# Interface substitutions in a minibinder against a HigA antidote protein

The target was a HigA-family antidote protein, the antitoxin of a bacterial addiction module; the sequence used may represent one domain. Its site combined an N-terminal loop, an acidic helix and a largely nonpolar patch bordered by arginines.

Target sequence: MVMFKPPHPGSLIAEYLEDNDISMRSLAKQLGVSAASLSKVSGGKASVSPEMALRLEAGLGISARLWLSMQAACDLHKARENTDVSGVPLHPGLVTSQGSDGTA

Starting 73-residue minibinder: SKSAPEQFIETIREFEAFEVSAGERLAEVVRAGLRGGEAPKKAARKGIRSFRRILRTLSQFVAYKAQEAAAEL

This is the structural model for those sequences.
Amino acid sequence: MVMFKPPHPGSLIAEYLEDNDISMRSLAKQLGVSAASLSKVSGGKASVSPEMALRLEAGLGISARLWLSMQAACDLHKARENTDVSGVPLHPGLVTSQGSDGTA
Amino acid sequence: SKSAPEQFIETIREFEAFEVSAGERLAEVVRAGLRGGEAPKKAARKGIRSFRRILRTLSQFVAYKAQEAAAEL
């Protein structure tokens, strides 16, 4: 069985540069960001921030919501590989007040 | 916060919005290529390639969200 992994949002940027024969510096100038900042996002070394997501929406036509959702999926996928929550109980007030009897 | 099925519905809607908007812009570029010389034809070929690869990556994301949604149903 093959489980899907979320694609990293940086791959869209890398593909866009390749397909349009433009440099990182040129795209960064178009978006109004530093080339270093854009390069880190494209390479997966930095997250897509809300501001970057809005700039990418304006420049590439892919909604900021999609950028942020892809980033969140990648972050969560990675975090699940490195975070053990087996010892974290559900807080009794979250579910129901009756549900707290199991925690007494 | 939204459940995985609700997030999947939102993802489909955002994907569809991109496809419609980008597809309309691409159609204009392709029509210009049909009418024009080599430069407009080259721009049309680049646009088609770029659109296809963006759609491929976004479709992979949609498939990922579908997998999460199915697991919660």

The binder's first helix lay against target residues Gly61 to Leu66. Its second helix ran from the target's Asp19 and Asn20, across Leu12, Pro7 and Met70, to Phe4. All structures and binding effects here were computed rather than measured, and may be mistaken. Each variant was made from, and compared with, the best design up to that point, called the parent.

1. E14W+S50F replaced binder Glu14, which formed a salt bridge with target Arg65 and a hydrogen bond with Ser63, and binder Ser50, which grazed target Tyr16, Asp19 and Asn20. The variant came out far behind in the prediction. No reliable complex was modelled. Losing the charge pair or forcing an aromatic ring against polar neighbours could each have been responsible.

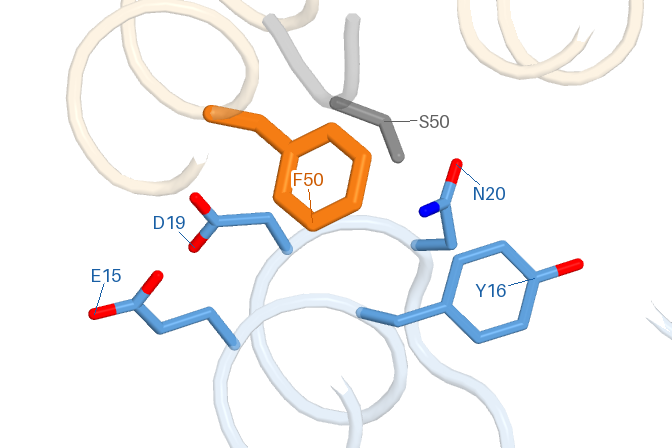
S50F beside target Glu15, Tyr16, Asp19 and Asn20, with the old side chain gray, the new one orange and target residues blue. In every panel, a dashed line is a polar contact in that particular model; the text counts only contacts that most of the models share.

2. S50N+F61I+A63W altered the binder's lightly engaged Ser50, its Phe61, which nestled among target Pro7, Leu66, Ser69 and Met70, and its Ala63, which met target Phe4. A large predicted loss followed, and the binder could not be placed with confidence. Isoleucine may have underfilled the ring's space, or tryptophan may have crowded the target's N-terminal loop.

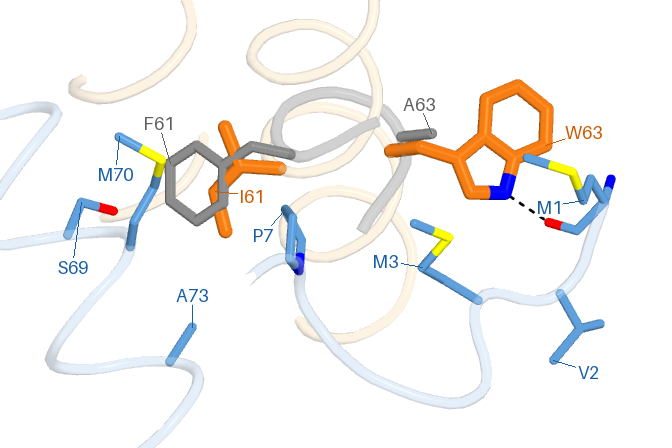
F61I and A63W with target Met1, Val2, Met3, Pro7, Ser69, Met70 and Ala73.

3. E14R+K46R+I54G changed the acid paired with target Arg65, a lysine hydrogen-bonded to the backbone of target Asn20, and an isoleucine resting on target Leu12 and Ile62. The combination was expected to hurt badly and gave no dependable pose. Arginine at 14 would face a like charge, while glycine removes nonpolar surface and tends to destabilize helices.

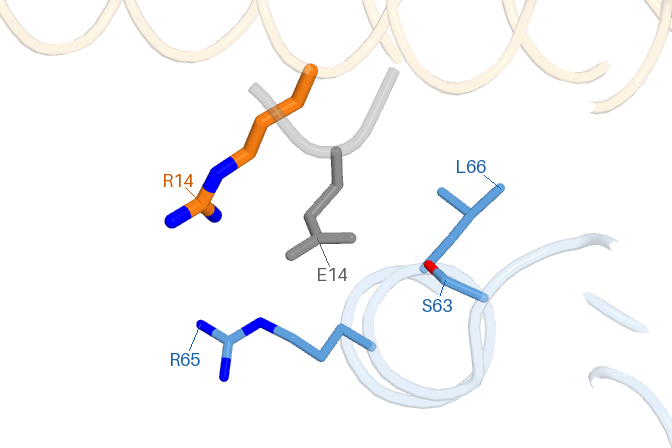
E14R near target Ser63, Arg65 and Leu66.

4. E10T+F61Y replaced binder Glu10, another salt-bridge partner of target Arg65, and added a hydroxyl to the ring lying between target Pro7 and Met70. The prediction put it far behind, with the binding geometry unresolved. Burying a hydroxyl without a partner is a plausible cost, though inseparable here from the loss of the acid.

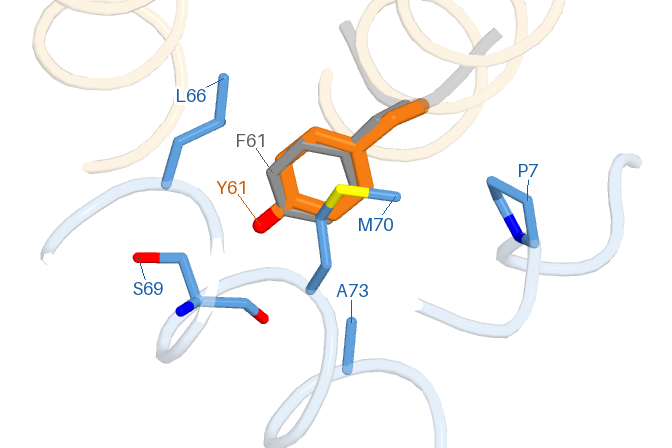
F61Y among target Pro7, Leu66, Ser69, Met70 and Ala73.

5. E14D+K46N shortened the acid that touched target Ser63, Arg65 and Leu66, and replaced the lysine at target Asn20. This variant came out ahead in the prediction and became the parent. Binder Asp14 kept the salt bridge to target Arg65 and the contact with Leu66 but lost the Ser63 hydrogen bond, while binder Asn46 only brushed the target. The contacts did not explain the gain, but suggested that the hydrogen bond was dispensable.

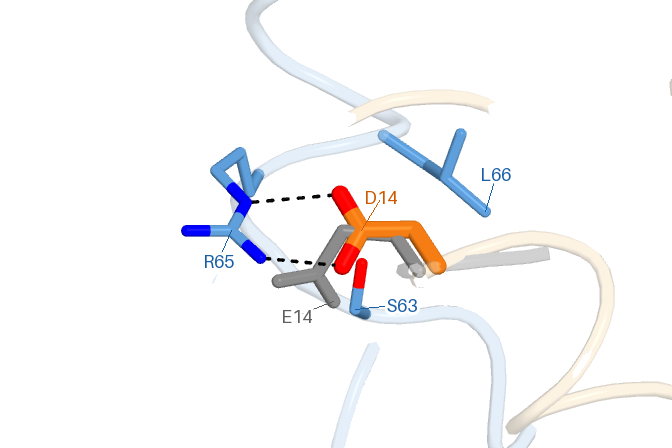
E14D beside target Ser63, Arg65 and Leu66.

6. F18D+R53Y+A63L exchanged a ring covering target Gly61 and Ile62, an arginine bridging to target Glu18 and Asp19, and the alanine by the target's N-terminal loop. The predicted loss was large, leaving no trustworthy contacts to inspect. Putting a charge on nonpolar surface and withdrawing one from the acidic helix were both likely liabilities.

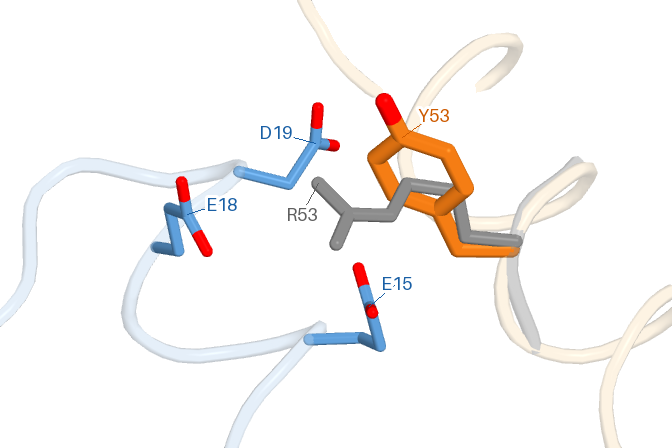
R53Y opposite target Glu15, Glu18 and Asp19.

7. F18Y+R49I+I54T modified the same ring, an arginine salt-bridged to target Asp19, and the isoleucine on target Leu12 and Ile62. It brought a predicted gain, and all three substitutions were carried forward. Binder Tyr18 stayed on target Gly61 and Ile62, Ile49 touched target Asp19 without pairing charges, and Thr54 made only faint contact. Elsewhere, binder Asn46, Leu58 and Phe61 gained packing against target Asn20, Leu12 and Ala73, respectively. The second helix may have settled more favorably, but no single substitution could be credited.

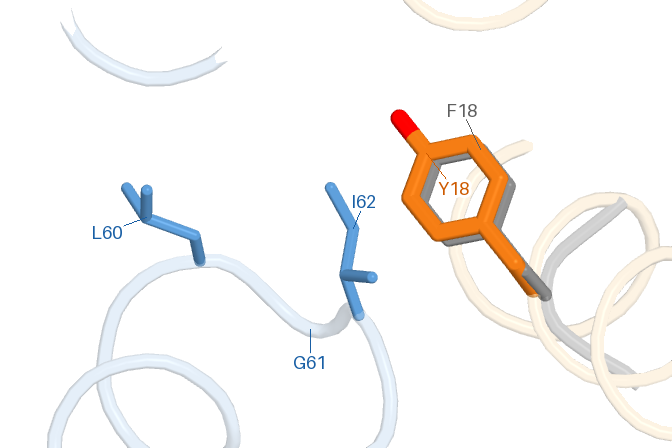
F18Y against target Leu60, Gly61 and Ile62.

8. F15Y+Y64R changed binder Phe15, which skimmed target Leu66, and binder Tyr64, which lay on target Lys5, Pro6 and Ala73. The pair was expected to hurt. Binder Tyr15 remained marginal, and Arg64 hydrogen-bonded to the backbone of target Phe4 but retained only Pro6 of the earlier packing partners. A flexible, charged chain probably covered this surface less well than a ring.

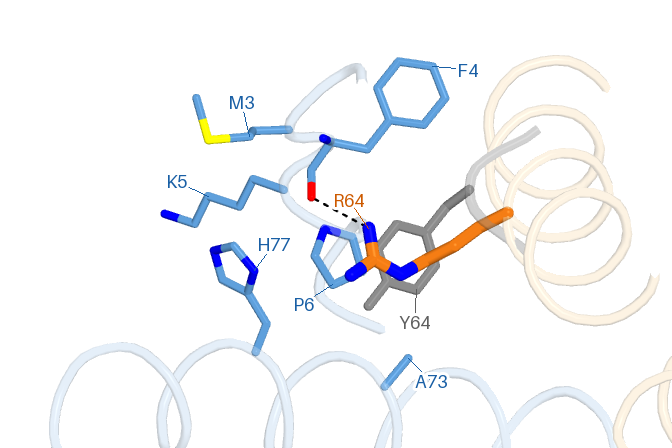
Y64R with target Met3, Phe4, Lys5, Pro6, Ala73 and His77.

9. N46Q+R53S lengthened binder Asn46, which in this parent touched target Asp19 and Asn20 and hydrogen-bonded to Asp21, and replaced the arginine paired with target Glu18 and Asp19. It fell behind in the prediction. Binder Gln46 bonded to the backbone of target Asn20, and Ser53 to target Asp19. The arginine's salt bridges were gone, as was that between binder Lys42 and target Asp21, so poorer charge matching was the likely cause.

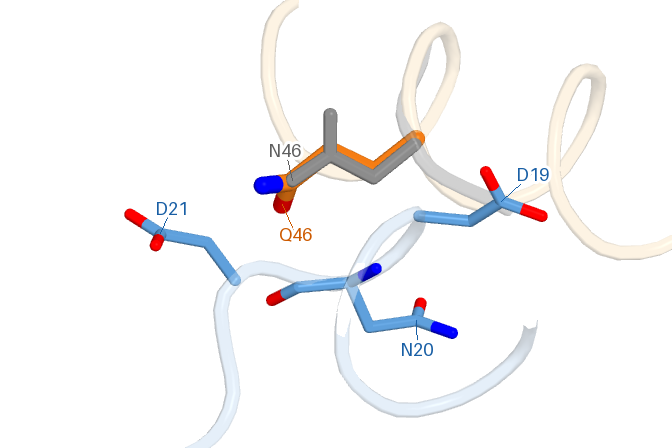
N46Q beside target Asp19, Asn20 and Asp21.

10. K41Q+I49R+R56K changed the isoleucine on target Asp19 and two binder residues lacking steady target contact. The prediction was about level, and the parent was retained. Binder Arg49 recovered its salt bridge and backbone hydrogen bond to target Asp19. An exposed ion pair may only just repay the cost of shedding water.

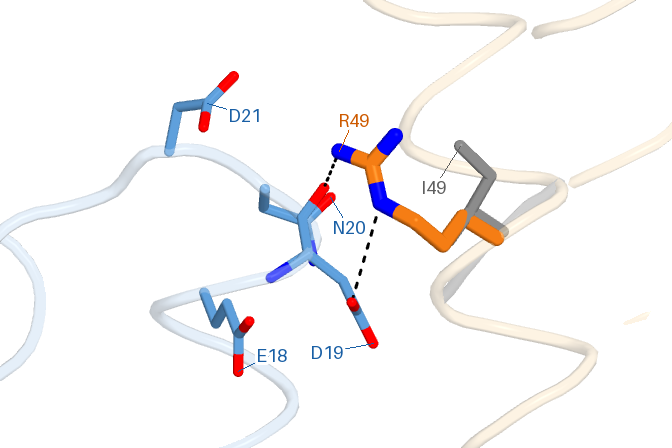
I49R near target Glu18, Asp19, Asn20 and Asp21.

11. N46H+T54W+L58K replaced the asparagine bonded to target Asp21, the threonine just reaching target Leu12 and Ile62, and a leucine seated on target Leu12 and Leu66. The result was a large predicted loss, without a credible bound arrangement. Tryptophan may have been too bulky, and lysine would have brought a charge between nonpolar side chains.

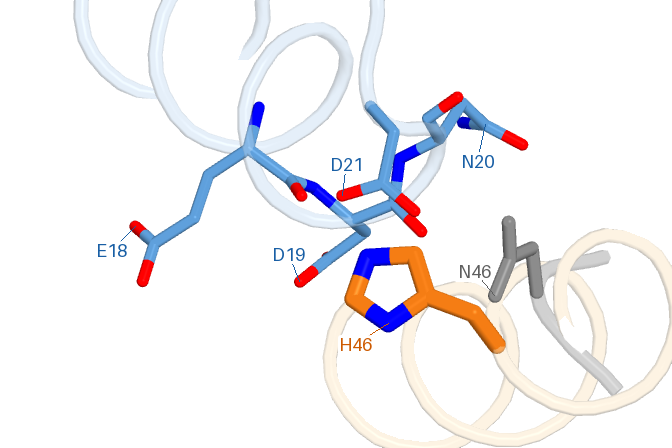
N46H, overlaid on the parent's pose, with target Glu18, Asp19, Asn20 and Asp21.

12. S50A+R53L+F61R changed a serine now hydrogen-bonded to target Asn20, the arginine at target Glu18 and Asp19, and the phenylalanine in the nonpolar patch. This variant finished far behind in the prediction, and its placement was uncertain. It probably mismatched both regions, offering hydrocarbon to polar residues and a charge to hydrophobic ones.

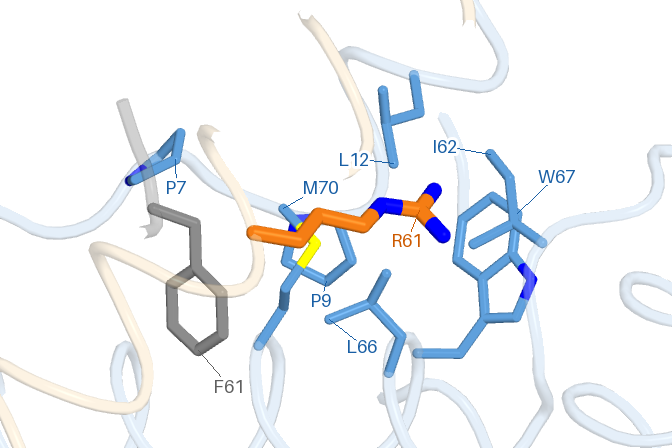
F61R, overlaid on the parent's pose, among target Pro7, Pro9, Leu12, Ile62, Leu66, Trp67 and Met70.

13. Y18F+G47A removed the hydroxyl from the ring on target Gly61 and Ile62 and added a methyl group where glycine grazed target Asn20. A predicted loss resulted. Binder Phe18 kept only target Ile62, Ala47 stayed peripheral, and binder Leu58 lost target Leu66. Together with variant 7, this suggested a preference for tyrosine at 18, although neither variant isolated it.

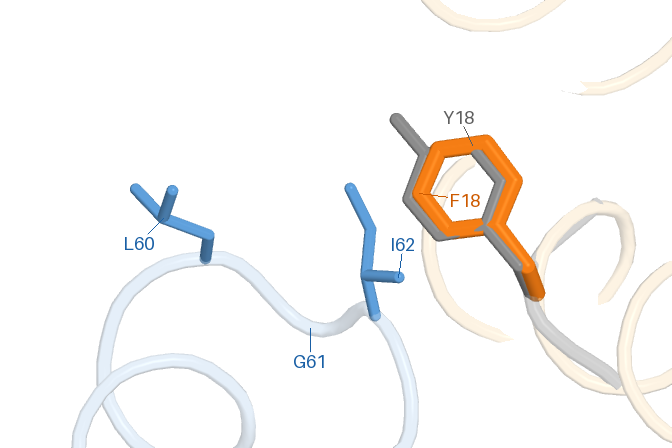
Y18F against target Leu60, Gly61 and Ile62.

14. N46H+T57R replaced the asparagine at target Asp19 to Asp21 and a threonine that touched target Pro7 and Leu12 while hydrogen-bonding to Glu15. It came out behind in the prediction. Binder Arg57 formed a salt bridge with target Glu15 but left Pro7, binder His46 held only target Asn20, and binder Lys42 lost target Asp21. The new charge pairing apparently did not make up for these losses.

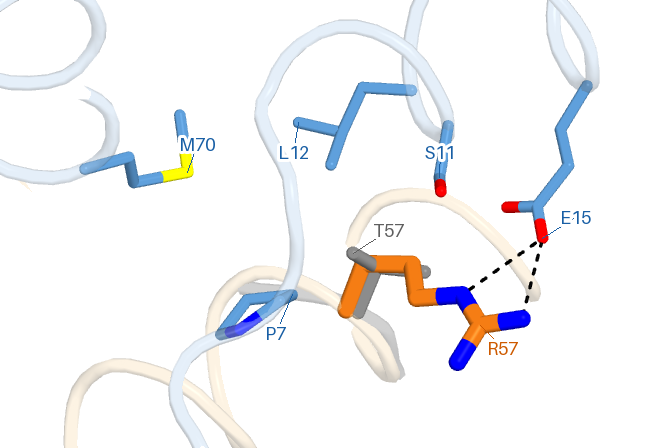
T57R with target Pro7, Ser11, Leu12, Glu15 and Met70.

15. Y18F+R25A+L58Q altered the tyrosine on target Gly61 and Ile62, an arginine in glancing contact with target Leu60 and Gly61, and the leucine on target Leu12 and Leu66. The set was expected to hurt greatly, and no convincing complex emerged. Since Y18F had kept a pose in variant 13, suspicion fell on polar glutamine in the nonpolar patch, though R25A could have contributed.

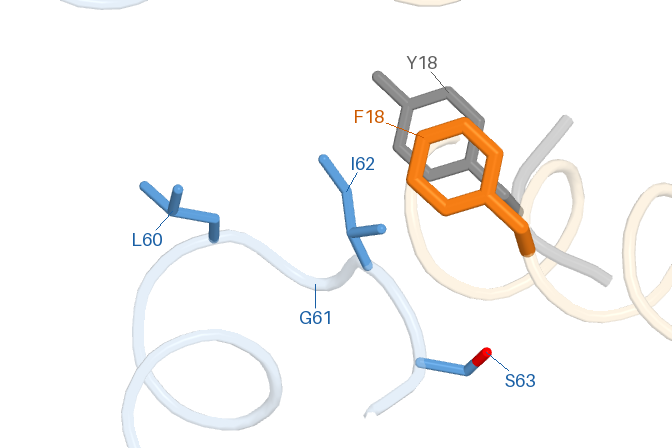
Y18F beside target Leu60, Gly61, Ile62 and Ser63.

16. S21T+Q60I+A63E changed a serine scarcely reaching target Gly61, a glutamine resting on target Pro7, and an alanine brushing target Met3. The prediction showed a large loss and no settled binding mode. Those modest contacts did not explain its size, although threonine and isoleucine branch close to the backbone and can fit awkwardly in helices.

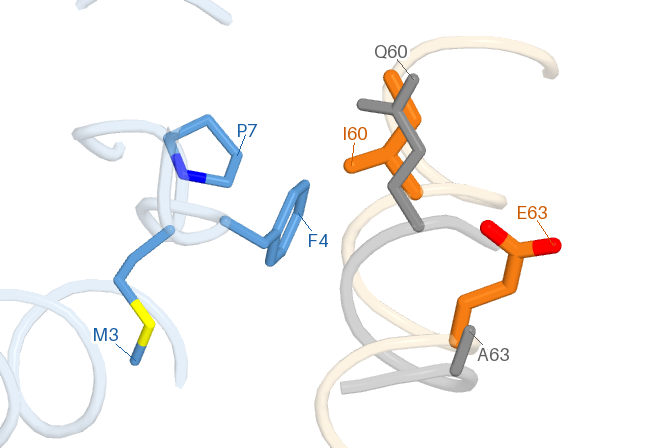
Q60I and A63E near target Met3, Phe4 and Pro7.

17. G47Q+T57V replaced the glycine near target Asn20 and the threonine on target Pro7, Leu12 and Glu15. The variant ended behind the parent in the prediction. Binder Gln47 gained hydrogen bonds to target Tyr16 and Asn20, while Val57 kept the nonpolar contacts but could not bond to target Glu15. Valine closely matches threonine in shape, so the missing hydroxyl may have mattered, though the glutamine could also have shifted the helix.

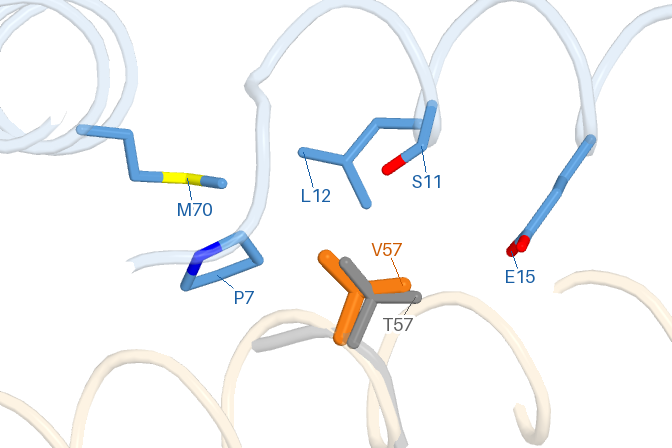
T57V with target Pro7, Ser11, Leu12, Glu15 and Met70.

18. E19R+I49R+S50N changed binder Glu19, which had no steady target contact, the isoleucine on target Asp19, and the serine bonded to target Asn20. These substitutions were expected to help, and the variant became the parent. Binder Arg49 again paired with target Asp19, and Asn50 hydrogen-bonded to that acid while packing against target Tyr16. Because I49R had brought no evident gain in variant 10, Asn50 was a plausible contributor. Binder Arg19 made no steady contact, but might have added longer-range attraction to the acidic helix.

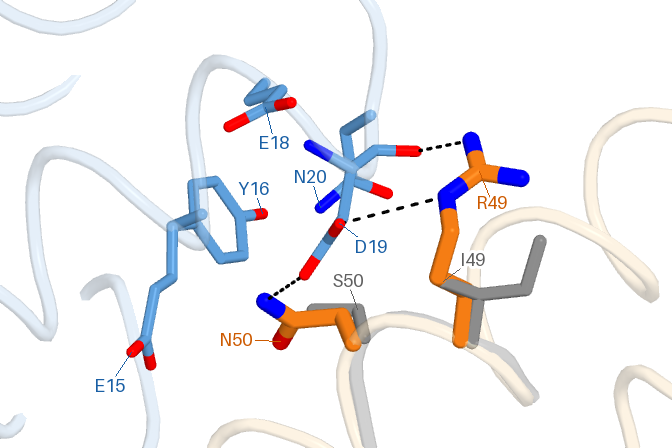
S50N and I49R facing target Glu15, Tyr16, Glu18, Asp19 and Asn20.

19. N46K+T57F+A63F replaced the asparagine on target Asp19 and Asn20, the threonine bonded to target Glu15, and the alanine against target Phe4. The outcome was a predicted loss. Binder Phe57 spread over target Pro7, Ser11, Leu12 and Met70 without the hydrogen bond, binder Phe63 met target Met1 instead of Phe4, and binder Lys46 made only slight contact. Extra nonpolar coverage seemingly failed to offset the weakened polar contacts.

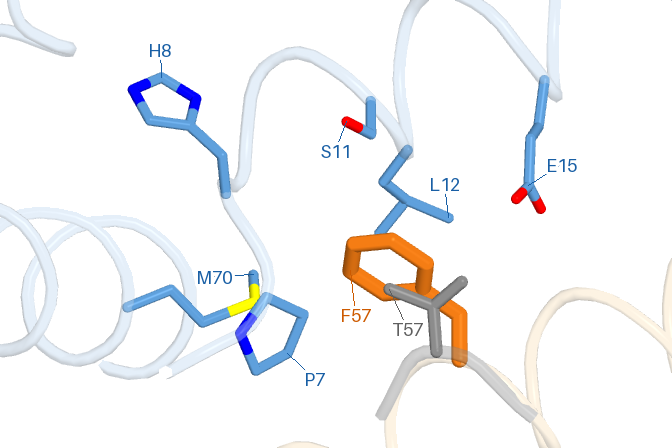
T57F among target Pro7, His8, Ser11, Leu12, Glu15 and Met70.

Variant 18 was the best design overall, far ahead of the start in the prediction and with a confidently modelled interface. It carried E14D+F18Y+E19R+K46N+S50N+I54T, with position 49 back at its original arginine.

Final sequence: SKSAPEQFIETIRDFEAYRVSAGERLAEVVRAGLRGGEAPKKAARNGIRNFRRTLRTLSQFVAYKAQEAAAEL

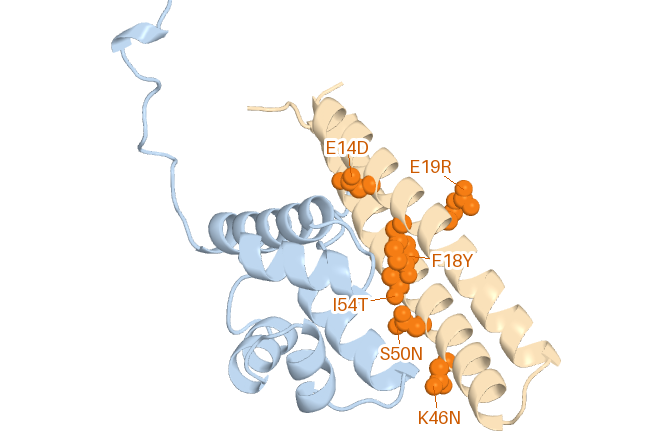
The final complex, with the target pale blue, the binder pale orange and side chains that differ from the start as orange spheres.

The predictions favored a nonpolar centre, with binder Leu58 on target Leu12 and Leu66, and binder Phe61 among target Pro7, Leu66 and Met70. Aromatic rings flanked it, binder Tyr18 over target Gly61 and Ile62 and binder Tyr64 on the target's N-terminal loop. Threonine suited binder position 57, where it offered both packing and a hydrogen bond to target Glu15.

Around this centre, they favored matched charges and compact polar groups: binder acids at 10 and 14 facing target Arg65, binder Arg53 facing target Glu18 and Asp19, and asparagines at 46 and 50 near target Asp19. Binder position 49 accepted arginine or isoleucine. Binder Lys42, Gln67 and Glu68 engaged target Asp21, Phe4 and Arg80, respectively, but were never varied.

The predictions disfavored polar or charged side chains at binder positions 58 and 61, glycine or tryptophan at 54, anything tried in place of Ala63, and removal of the charges at 10, 14 or 53. Every variant combined substitutions, so these preferences remained inferences, and an added salt bridge or hydrogen bond was no guarantee of a predicted gain.